A binder for this site has to satisfy several kinds of chemistry at once. The target, an antitoxin Xre/MbcA/ParS-like toxin-binding domain-containing protein from Alcaligenaceae, presents greasy side chains among acids, bases and exposed backbone groups. Covering the greasy parts risks burying polar atoms without a partner.

The target sequence: MLERSREVTMEEEGWLSVAELTELIGLNSAHPHTELGEWIREWRVFLINHNGINYFPAYGLNHESGWRPREALKSILEIIADTKDGWGLAYWFRSNSSFLGGRRLQDVLAADPELVIAAARDEMEGVPHG

The starting binder, a two-helix minibinder of 85 residues: RRRRRGETARERAARRRQRRWLFSFLQELQRQIAQLEAKIEELKAEVEEGGDGDGSLEEELEKAIRKLLVMKIDFAELLEIYLQQ

Backbone model:
Amino acid sequence: MLERSREVTMEEEGWLSVAELTELIGLNSAHPHTELGEWIREWRVFLINHNGINYFPAYGLNHESGWRPREALKSILEIIADTKDGWGLAYWFRSNSSFLGGRRLQDVLAADPELVIAAARDEMEGVPHG
Amino acid sequence: RRRRRGETARERAARRRQRRWLFSFLQELQRQIAQLEAKIEELKAEVEEGGDGDGSLEEELEKAIRKLLVMKIDFAELLEIYLQQ
């Protein structure tokens, strides 16, 4: 069950390995690995580990700004990453939301980040604090 | 390792997850450095056997060596940051 869910998530387009992402960042940066590490430390991006390889969600990155994390991603992580690890976040972003008229959160993030932020806040209303 | 004063249990758990992500990233970078070192040895051998005559193997080797140097510098910096947390 969990393994099948992870397989379905990875079959979707838009997961970038460390090697792929640092190559893209490196087109405009002398130190792409340091930048990516800083983004992780700064809570600007999340990752999943699948069979020993780290992957980053392309939907959370803005290719027009040199593949930098979308600003809304940090806001969302600050709201819900307390309760979800990387795979939990990936499943959440893949899920449909009533706030979005049934659209997937990952499909709306670029066009209407405030709706995705609102969905994250709604998700947390049912989670015990503490 | 130091815990921030006033931090909730949920905030501590989030910090631990972020640290695990950074550690996992560092482990992968270390493996990629080793892979690039092996690739550089292969390229050196090919260049010593005469290359391809138009300089493309020599250029590939030079790019790989520069990439390796930068990756090692970045790894050392990120490892220092991780250990200071």
């Amino acid at each position: 069950m969990l393994e099948r869910s992870r397989e379905v998530t990875m079959e979707e387009e838009g997961w970038l390995s460390v090697a792929e992402l640092t190559e893209l960042i490196g087109l405009n940066s002398a130190h792409p690995h340091t930048e990516l590490g800083e983004w992780i430390r700064e809570w600007r991006v999340f990752l999943i580990n699948h069979n020993g390889i780290n992957y980053f969600p392309a939907y959370g990155l803005n290719h027009e700004s040199g593949w930098r994390p979308r600003e809304a991603l940090k806001s969302i992580l600050e709201i819900i990453a307390d309760t979800k690890d990387g795979w939990g976040l990936a499943y959440w972003f893949r899920s449909n939301s009533s706030f979005l008229g049934g659209r997937r959160l990952q499909d709306v993030l670029a066009a209407d980040p405030e709706l995705v932020i609102a969905a994250a806040r709604d998700e947390m209303e049912g989670v015990p604090h503490g | 390792r130091r815990r921030r004063r006033g931090e909730t249990a949920r905030e501590r758990a989030a910090r631990r997850r972020q640290r695990r992500w950074l550690f996992s990233f560092l482990q992968e970078l270390q493996r990629q450095i080793a892979q690039l070192e092996a690739k550089i040895e292969e390229l050196k051998a090919e260049v010593e056997e005469g290359g391809d005559g138009d300089g493309s193997l020599e250029e590939e080797l030079e790019k790989a060596i520069r990439k390796l140097l930068v990756m090692k510098i970045d790894f050392a910096e990120l490892l220092e940051i991780y250990l200071q947390q």

All structures and binding effects here are computed, so treat them as plausible guesses rather than measurements. Each candidate adds mutations to the reference, the best design so far.

## Candidate 1

Does the Ala9Asn + Glu77Met + Ile81Ala variant hold the target more tightly? Seemingly not; its predicted grip stays similar.

Binder Glu77 sat near the target's like-charged Glu38. The binder now docks differently, with Met77 against target Val18 and Leu36, and Ala81 against Gly37. Position 9 makes no steady contact either way. Removing an apparent repulsion brings no net gain here, and the starting design remains the reference.

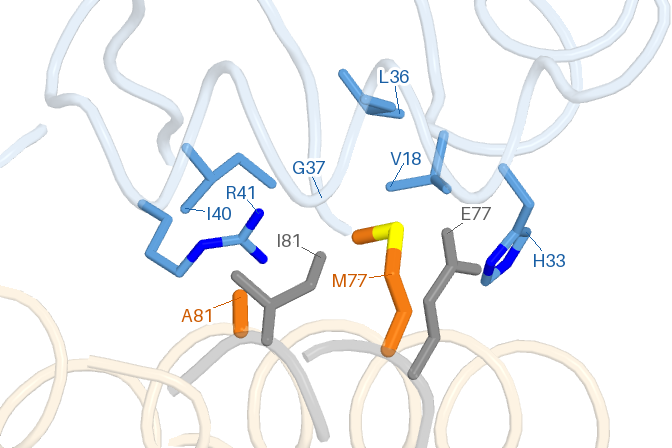
Glu77Met and Ile81Ala near target Val18, Leu36 and Gly37, with the old binder overlaid on the new pose (old side chains gray, new orange, target blue). In every panel, a dashed line is a polar contact in that particular model; the description keeps to bonds found in a majority of the models.

## Candidate 2

With Ala13Arg + Ala14Gly + Gln18Arg, would the complex be more or less stable? More stable, by prediction.

Position 13, previously out of contact on the first helix, gains a salt bridge to target Asp82. Arg18 keeps glutamine's hydrogen bond to the target's Arg41 backbone, while Gly14 largely withdraws from Trp43 and Asp82. Binder Arg17 and Trp21 add packing on target Trp43 and Ile40, respectively. The new charge pair is a plausible cause, though no variant isolates it. This becomes the reference.

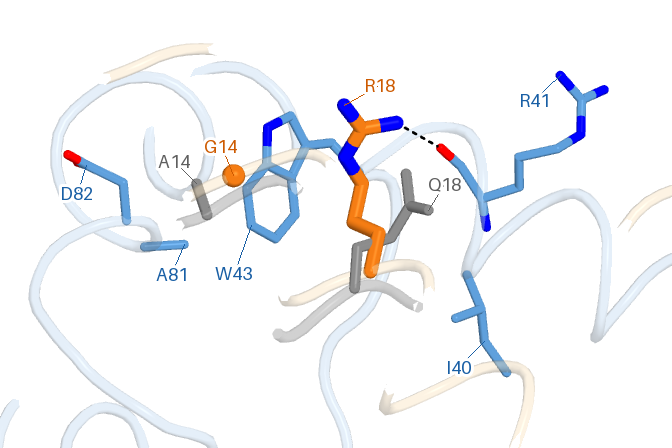
Gln18Arg and Ala14Gly beside target Arg41, Trp43 and Asp82.

## Candidate 3

Should we expect Trp21Gln + Glu77Thr + Ile81Met to boost binding? No, expect a steep decline, with no reliable docking.

In the reference, binder Trp21 rests among target Ile40, Trp43, Phe46, Leu47 and Leu89. A smaller, polar glutamine is a poor substitute on that hydrophobic surface. It is the likeliest culprit, since positions 77 and 81 had little contact to lose.

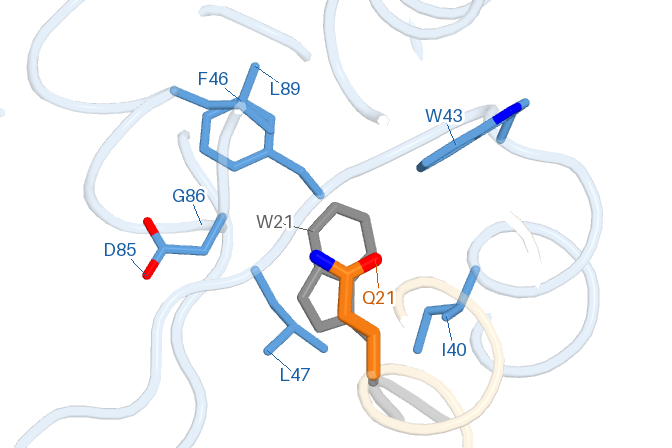
Trp21Gln overlaid on the reference pose, among target Ile40, Trp43, Phe46, Leu47 and Leu89.

## Candidate 4

Does Asp74Asn + Leu78Tyr + Gln85Trp tighten the hold? Seemingly not; the predicted grip loosens greatly, and the binder's placement becomes uncertain.

On the second helix, Asp74 hydrogen-bonds to target His31 and Thr34, and Leu78 lies against Thr34 and Gly37. Asparagine swaps an accepting oxygen for a donor, and tyrosine may crowd the target helix. Trp85 also adds bulk where glutamine met target Arg41.

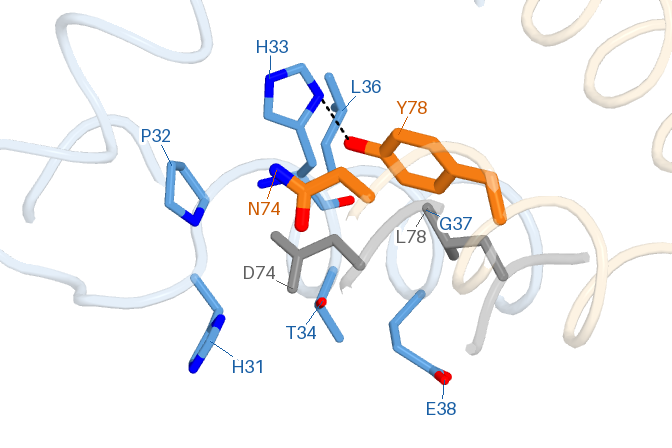
Leu78Tyr and Asp74Asn beside target His31, Thr34 and Gly37.

## Candidate 5

Would Phe25Leu + Glu28Arg + Glu77Arg make the complex more or less stable? Far less stable, according to the prediction.

Binder Phe25 covered target Val18, His33, Leu36, Gly37 and Ile40, and Glu28 hydrogen-bonded to Asn54. In a shifted pose, Leu25 meets Leu47 and Asn49, and Arg28 only packs on Asn49. Arg77 bonds to target His33, but binder Arg10 and Arg13 let go of Asp82, even as Arg17 pairs with it. Losing the ring and the carboxylate together probably unseats the first helix.

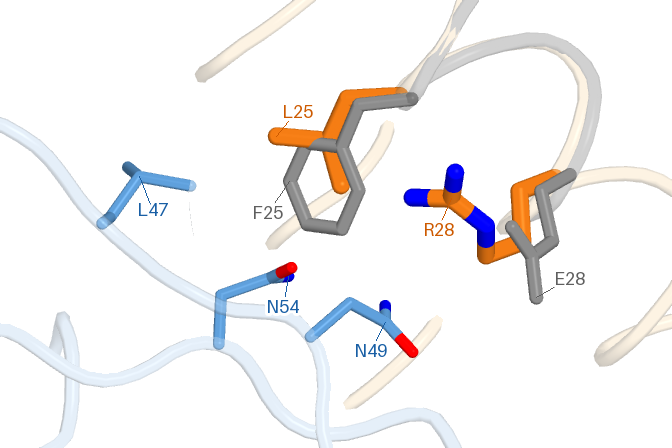
Phe25Leu and Glu28Arg near target Leu47, Asn49 and Asn54, with the old binder overlaid on the new pose.

## Candidate 6

Is Arg18Thr + Met71Arg + Asp74Val likely to improve binding? No, a large drop is predicted, and no convincing complex emerges.

Valine cannot make Asp74's side-chain hydrogen bonds to target His31 and Thr34. Threonine is probably too short to reach the target's Arg41 backbone, and Arg71 puts a charge where methionine lay against target His33.

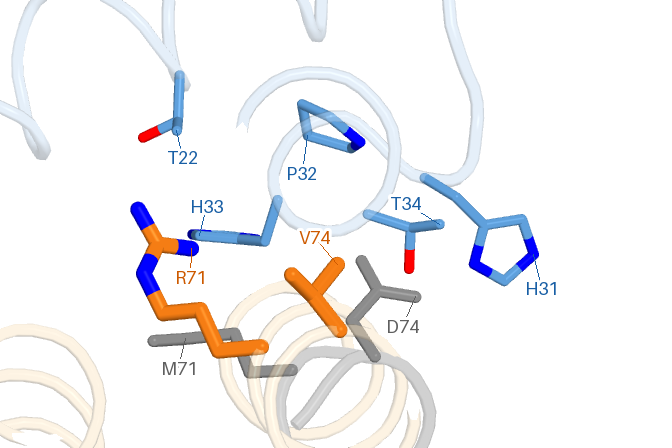
Asp74Val and Met71Arg overlaid on the reference pose, near target His31, His33 and Thr34.

## Candidate 7

Does the Ser24Glu + Asp74Pro + Glu77Arg variant cling more tightly? Seemingly not; predicted binding is far weaker, with no trustworthy pose.

Binder Ser24 hydrogen-bonds to target Asn49 and Asn54, a spacing glutamate may overshoot. Proline removes Asp74's carboxylate and tends to break helices. Any attraction between Arg77 and target Glu38 is apparently not enough to compensate.

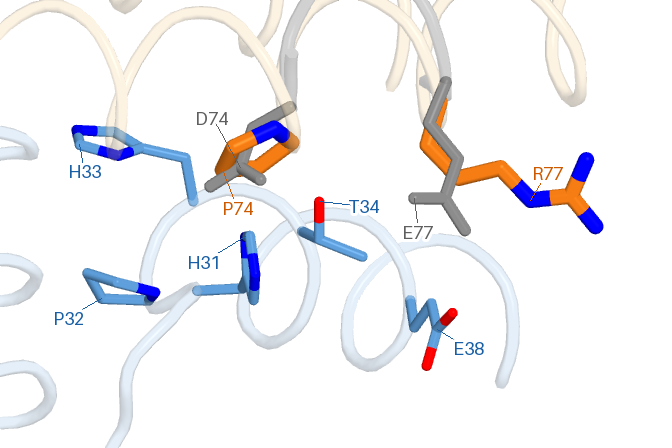
Asp74Pro and Glu77Arg overlaid on the reference pose, near target His31, Thr34 and Glu38.

## Candidate 8

If Arg10Lys + Arg17Lys + Gln85Met went in, would the complex gain or lose stability? It is predicted to gain.

Lys10 preserves the salt bridge to target Asp82 and the hydrogen bond to Ile79's backbone, dropping the one to Glu78. Lys17 keeps its bond to the target's Lys84 backbone but now packs on Ala81 and Asp82 instead of bonding to them. Met85 lies on target Arg41, as glutamine did, joined by binder Ile81. With hydrogen bonds lost, the contacts do not clearly explain the improvement. All three mutations enter the reference.

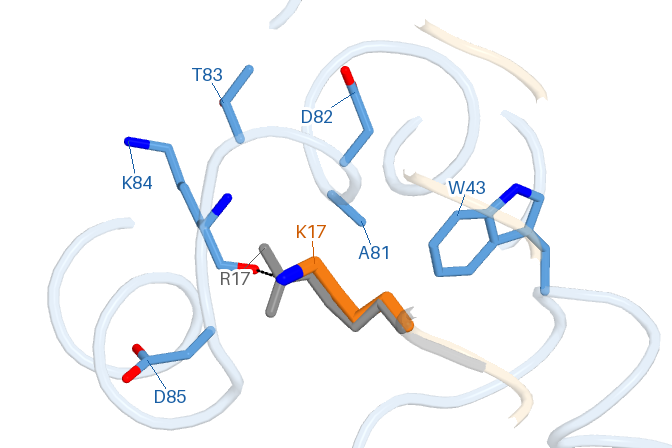
Arg17Lys beside target Trp43, Ala81, Asp82 and Lys84.

## Candidate 9

Should we expect a boost from Glu48Ala + Arg66Ala + Glu77Thr? No, expect a sharp decline.

Binder positions 48 and 66 have no steady target contact before or after. Glu77 packed on target Thr34, whereas Thr77 finds no lasting partner, and the docking changes. Such small contact losses hardly account for the result; the distant residues might support the binder's own fold.

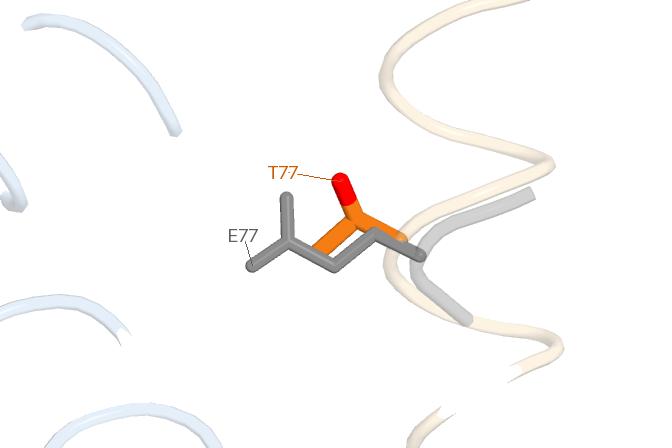
Glu77Thr with the old binder overlaid on the new pose, and no target residue close enough to draw.

## Candidate 10

Does Leu22Met + Glu28His + Leu78Thr give a firmer grip? Seemingly not; the modelled grip loosens.

Glu28's hydrogen bonds to target Asn54 vanish, leaving His28 against Asn49. Both leucines had covered target Gly37. In a new orientation, Met22 meets Ile40 and Leu47, and Thr78 bonds to Asn54. Glycine leaves room for close nonpolar packing, which the leucines may supply better.

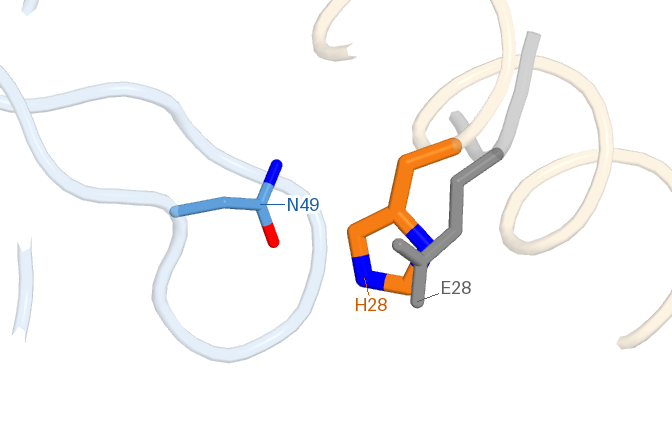
Glu28His near target Asn49, with the old binder overlaid on the new pose.

## Candidate 11

Would the complex be more or less stable with Lys10Arg + Gln32Leu + Glu77Met? Less stable, the prediction says.

The binder settles differently. Arg10 lacks lysine's links to target Asp82 and Ile79, Leu32 grazes Asn49, and Met77 moves from Thr34 to Val18. Arginine at position 10 paired with Asp82 in earlier references, so the lost bridge probably reflects the rearrangement.

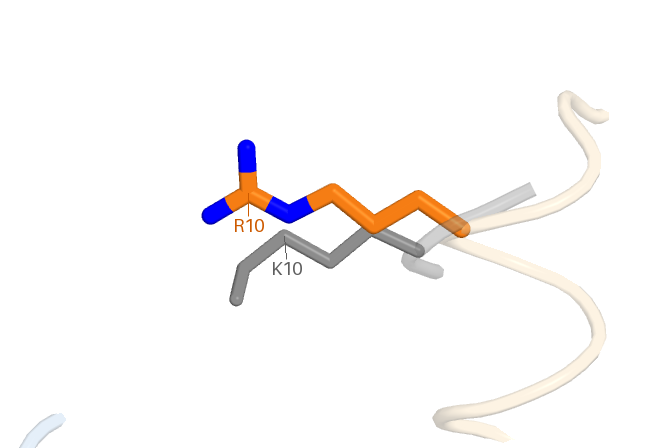
Lys10Arg with the old binder overlaid on the new pose, and no target residue within drawing range.

## Candidate 12

Should Ser24Thr + Glu28Gln + Met85Tyr strengthen binding? No, expect a decline.

Thr24 and Gln28 both still hydrogen-bond to target Asn54, but position 24 loses Asn49. Tyr85 adds a bond to the target's Arg41 backbone, while binder Ile81 loses touch with that residue. The fit along the target's strand may be exacting enough to penalize even conservative swaps.

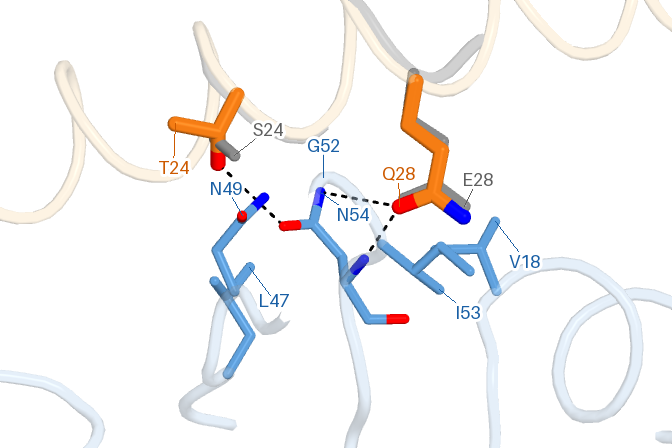
Glu28Gln and Ser24Thr beside target Val18, Asn49, Ile53 and Asn54.

## Candidate 13

Does the Glu28Asp + Leu29Asp + Gln32Asn variant hold on better? Seemingly not; its predicted hold weakens.

Glu28 packed on target Val18 and Ile53 while bonding to Asn54; the shorter Asp28 has no steady contact. In an altered pose, Asp29 bonds to Asn49 and Asn54 where leucine had covered His33, and Asn32 also bonds to Asn49. New hydrogen bonds apparently do not repay the lost reach and packing.

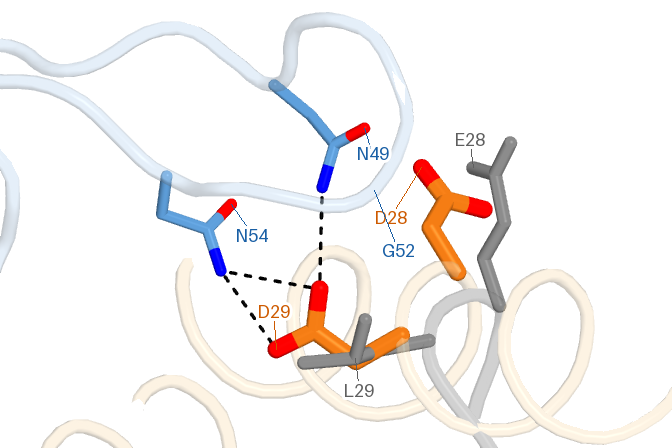
Glu28Asp and Leu29Asp near target Asn49, Gly52 and Asn54, with the old binder overlaid on the new pose.

## Candidate 14

Would Arg13Tyr + Ser24Ala + Asp74Thr raise or lower the complex's stability? Predicted stability falls a long way.

Tyr13 touches target Asp82 but cannot form a salt bridge. Ala24 gives up the bonds to Asn49 and Asn54, and Thr74 keeps Thr34 but loses His31. Binder Lys17 and Trp21 also shed some packing. Polar links weaken in separate regions, probably more than a new bond from binder Gln32 to target His33 can offset.

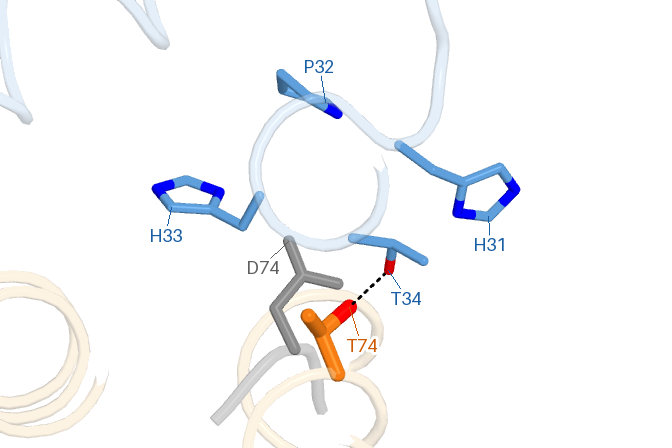
Asp74Thr beside target His31, His33 and Thr34.

## Candidate 15

Can we expect Leu22Asn + Ser24Asp + Gln32Lys to help binding? No, expect a severe drop, with the docking unresolved.

Asn22 puts a polar group where leucine covered target Gly37, and Asp24 replaces the hydroxyl serving Asn49 and Asn54 with a charge that cannot donate hydrogen bonds. Binder Gln32 only brushed the target, so its replacement seems a less likely cause.

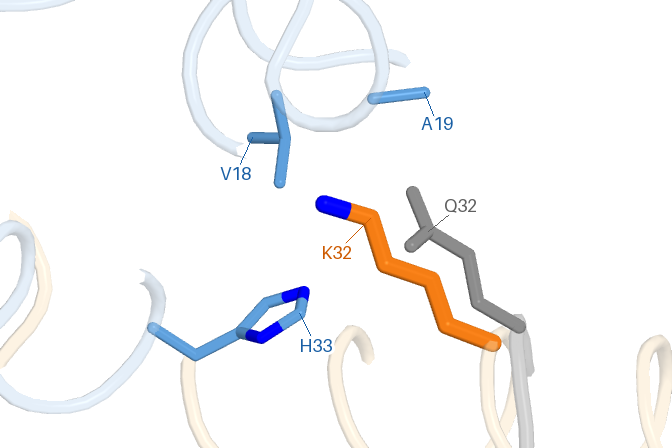
Gln32Lys overlaid on the reference pose, near target Val18, Ala19 and His33.

## Candidate 16

Does Arg13Phe + Arg18Asn + Phe25Tyr secure the target more firmly? Seemingly not; the computed grip is far looser, and no dependable pose appears.

Phe13 forfeits the charge pair with target Asp82, and Asn18 may fall short of Arg41 and Trp43. Tyr25 could bury an unpartnered hydroxyl near target Leu36 and Ile40. Any of these might contribute.

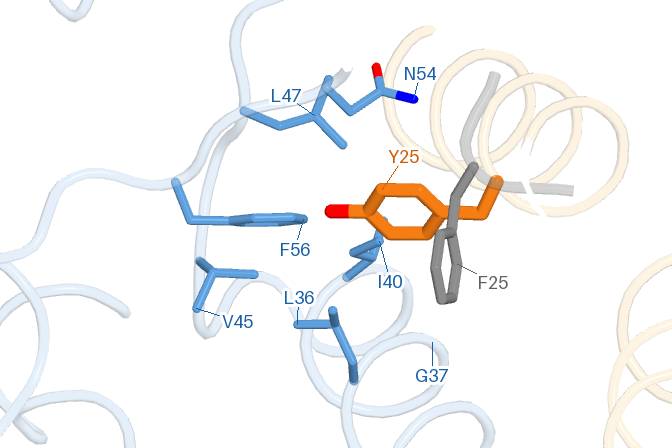
Phe25Tyr overlaid on the reference pose, near target Leu36, Gly37 and Ile40.

## What this target wants

The best design is candidate 8, carrying Arg10Lys + Ala13Arg + Ala14Gly + Arg17Lys + Gln18Arg + Gln85Met. It is predicted to bind better than the start, with a confidently modelled interface.

Its sequence: RRRRRGETAKERRGRRKRRRWLFSFLQELQRQIAQLEAKIEELKAEVEEGGDGDGSLEEELEKAIRKLLVMKIDFAELLEIYLQM

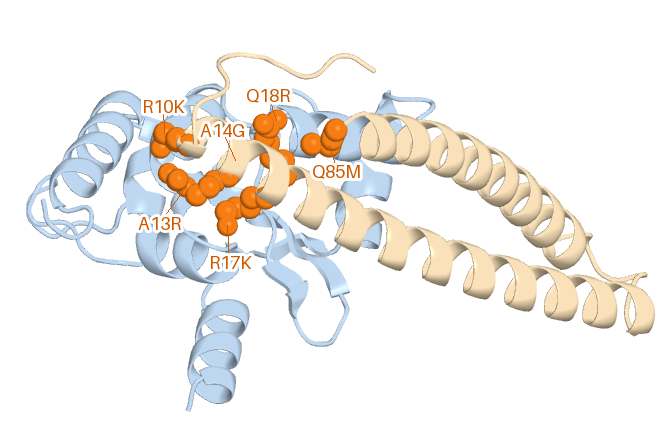
The final complex, with the target pale blue, the binder pale orange and side chains that differ from the start as orange spheres.

Because mutations came in groups, each position's role is an inference. The predictions favor a hydrophobic center on the binder: Trp21 on the target patch around Trp43, Phe25 against Leu36 and Ile40, and leucines at 22 and 78 over Gly37. They also favor long, positive side chains at 10 and 13 for target Asp82, and at 17 and 18 to lie along Trp43 and reach backbone oxygens.

The preferred polar partners are specific: a small Ser24 for target Asn49 and Asn54, a full-length Glu28 for Asn54, and Asp74 for His31 and Thr34. Every candidate replacing one of these fares worse in prediction, and far worse whenever Asp74 is involved. The predictions argue against shrinking the aromatic residues, making the center more polar, or trading away these hydrogen bonds. Even binder Glu77, despite its like-charged neighbor Glu38 on the target, offers no easy gain: no candidate replacing it beats its reference.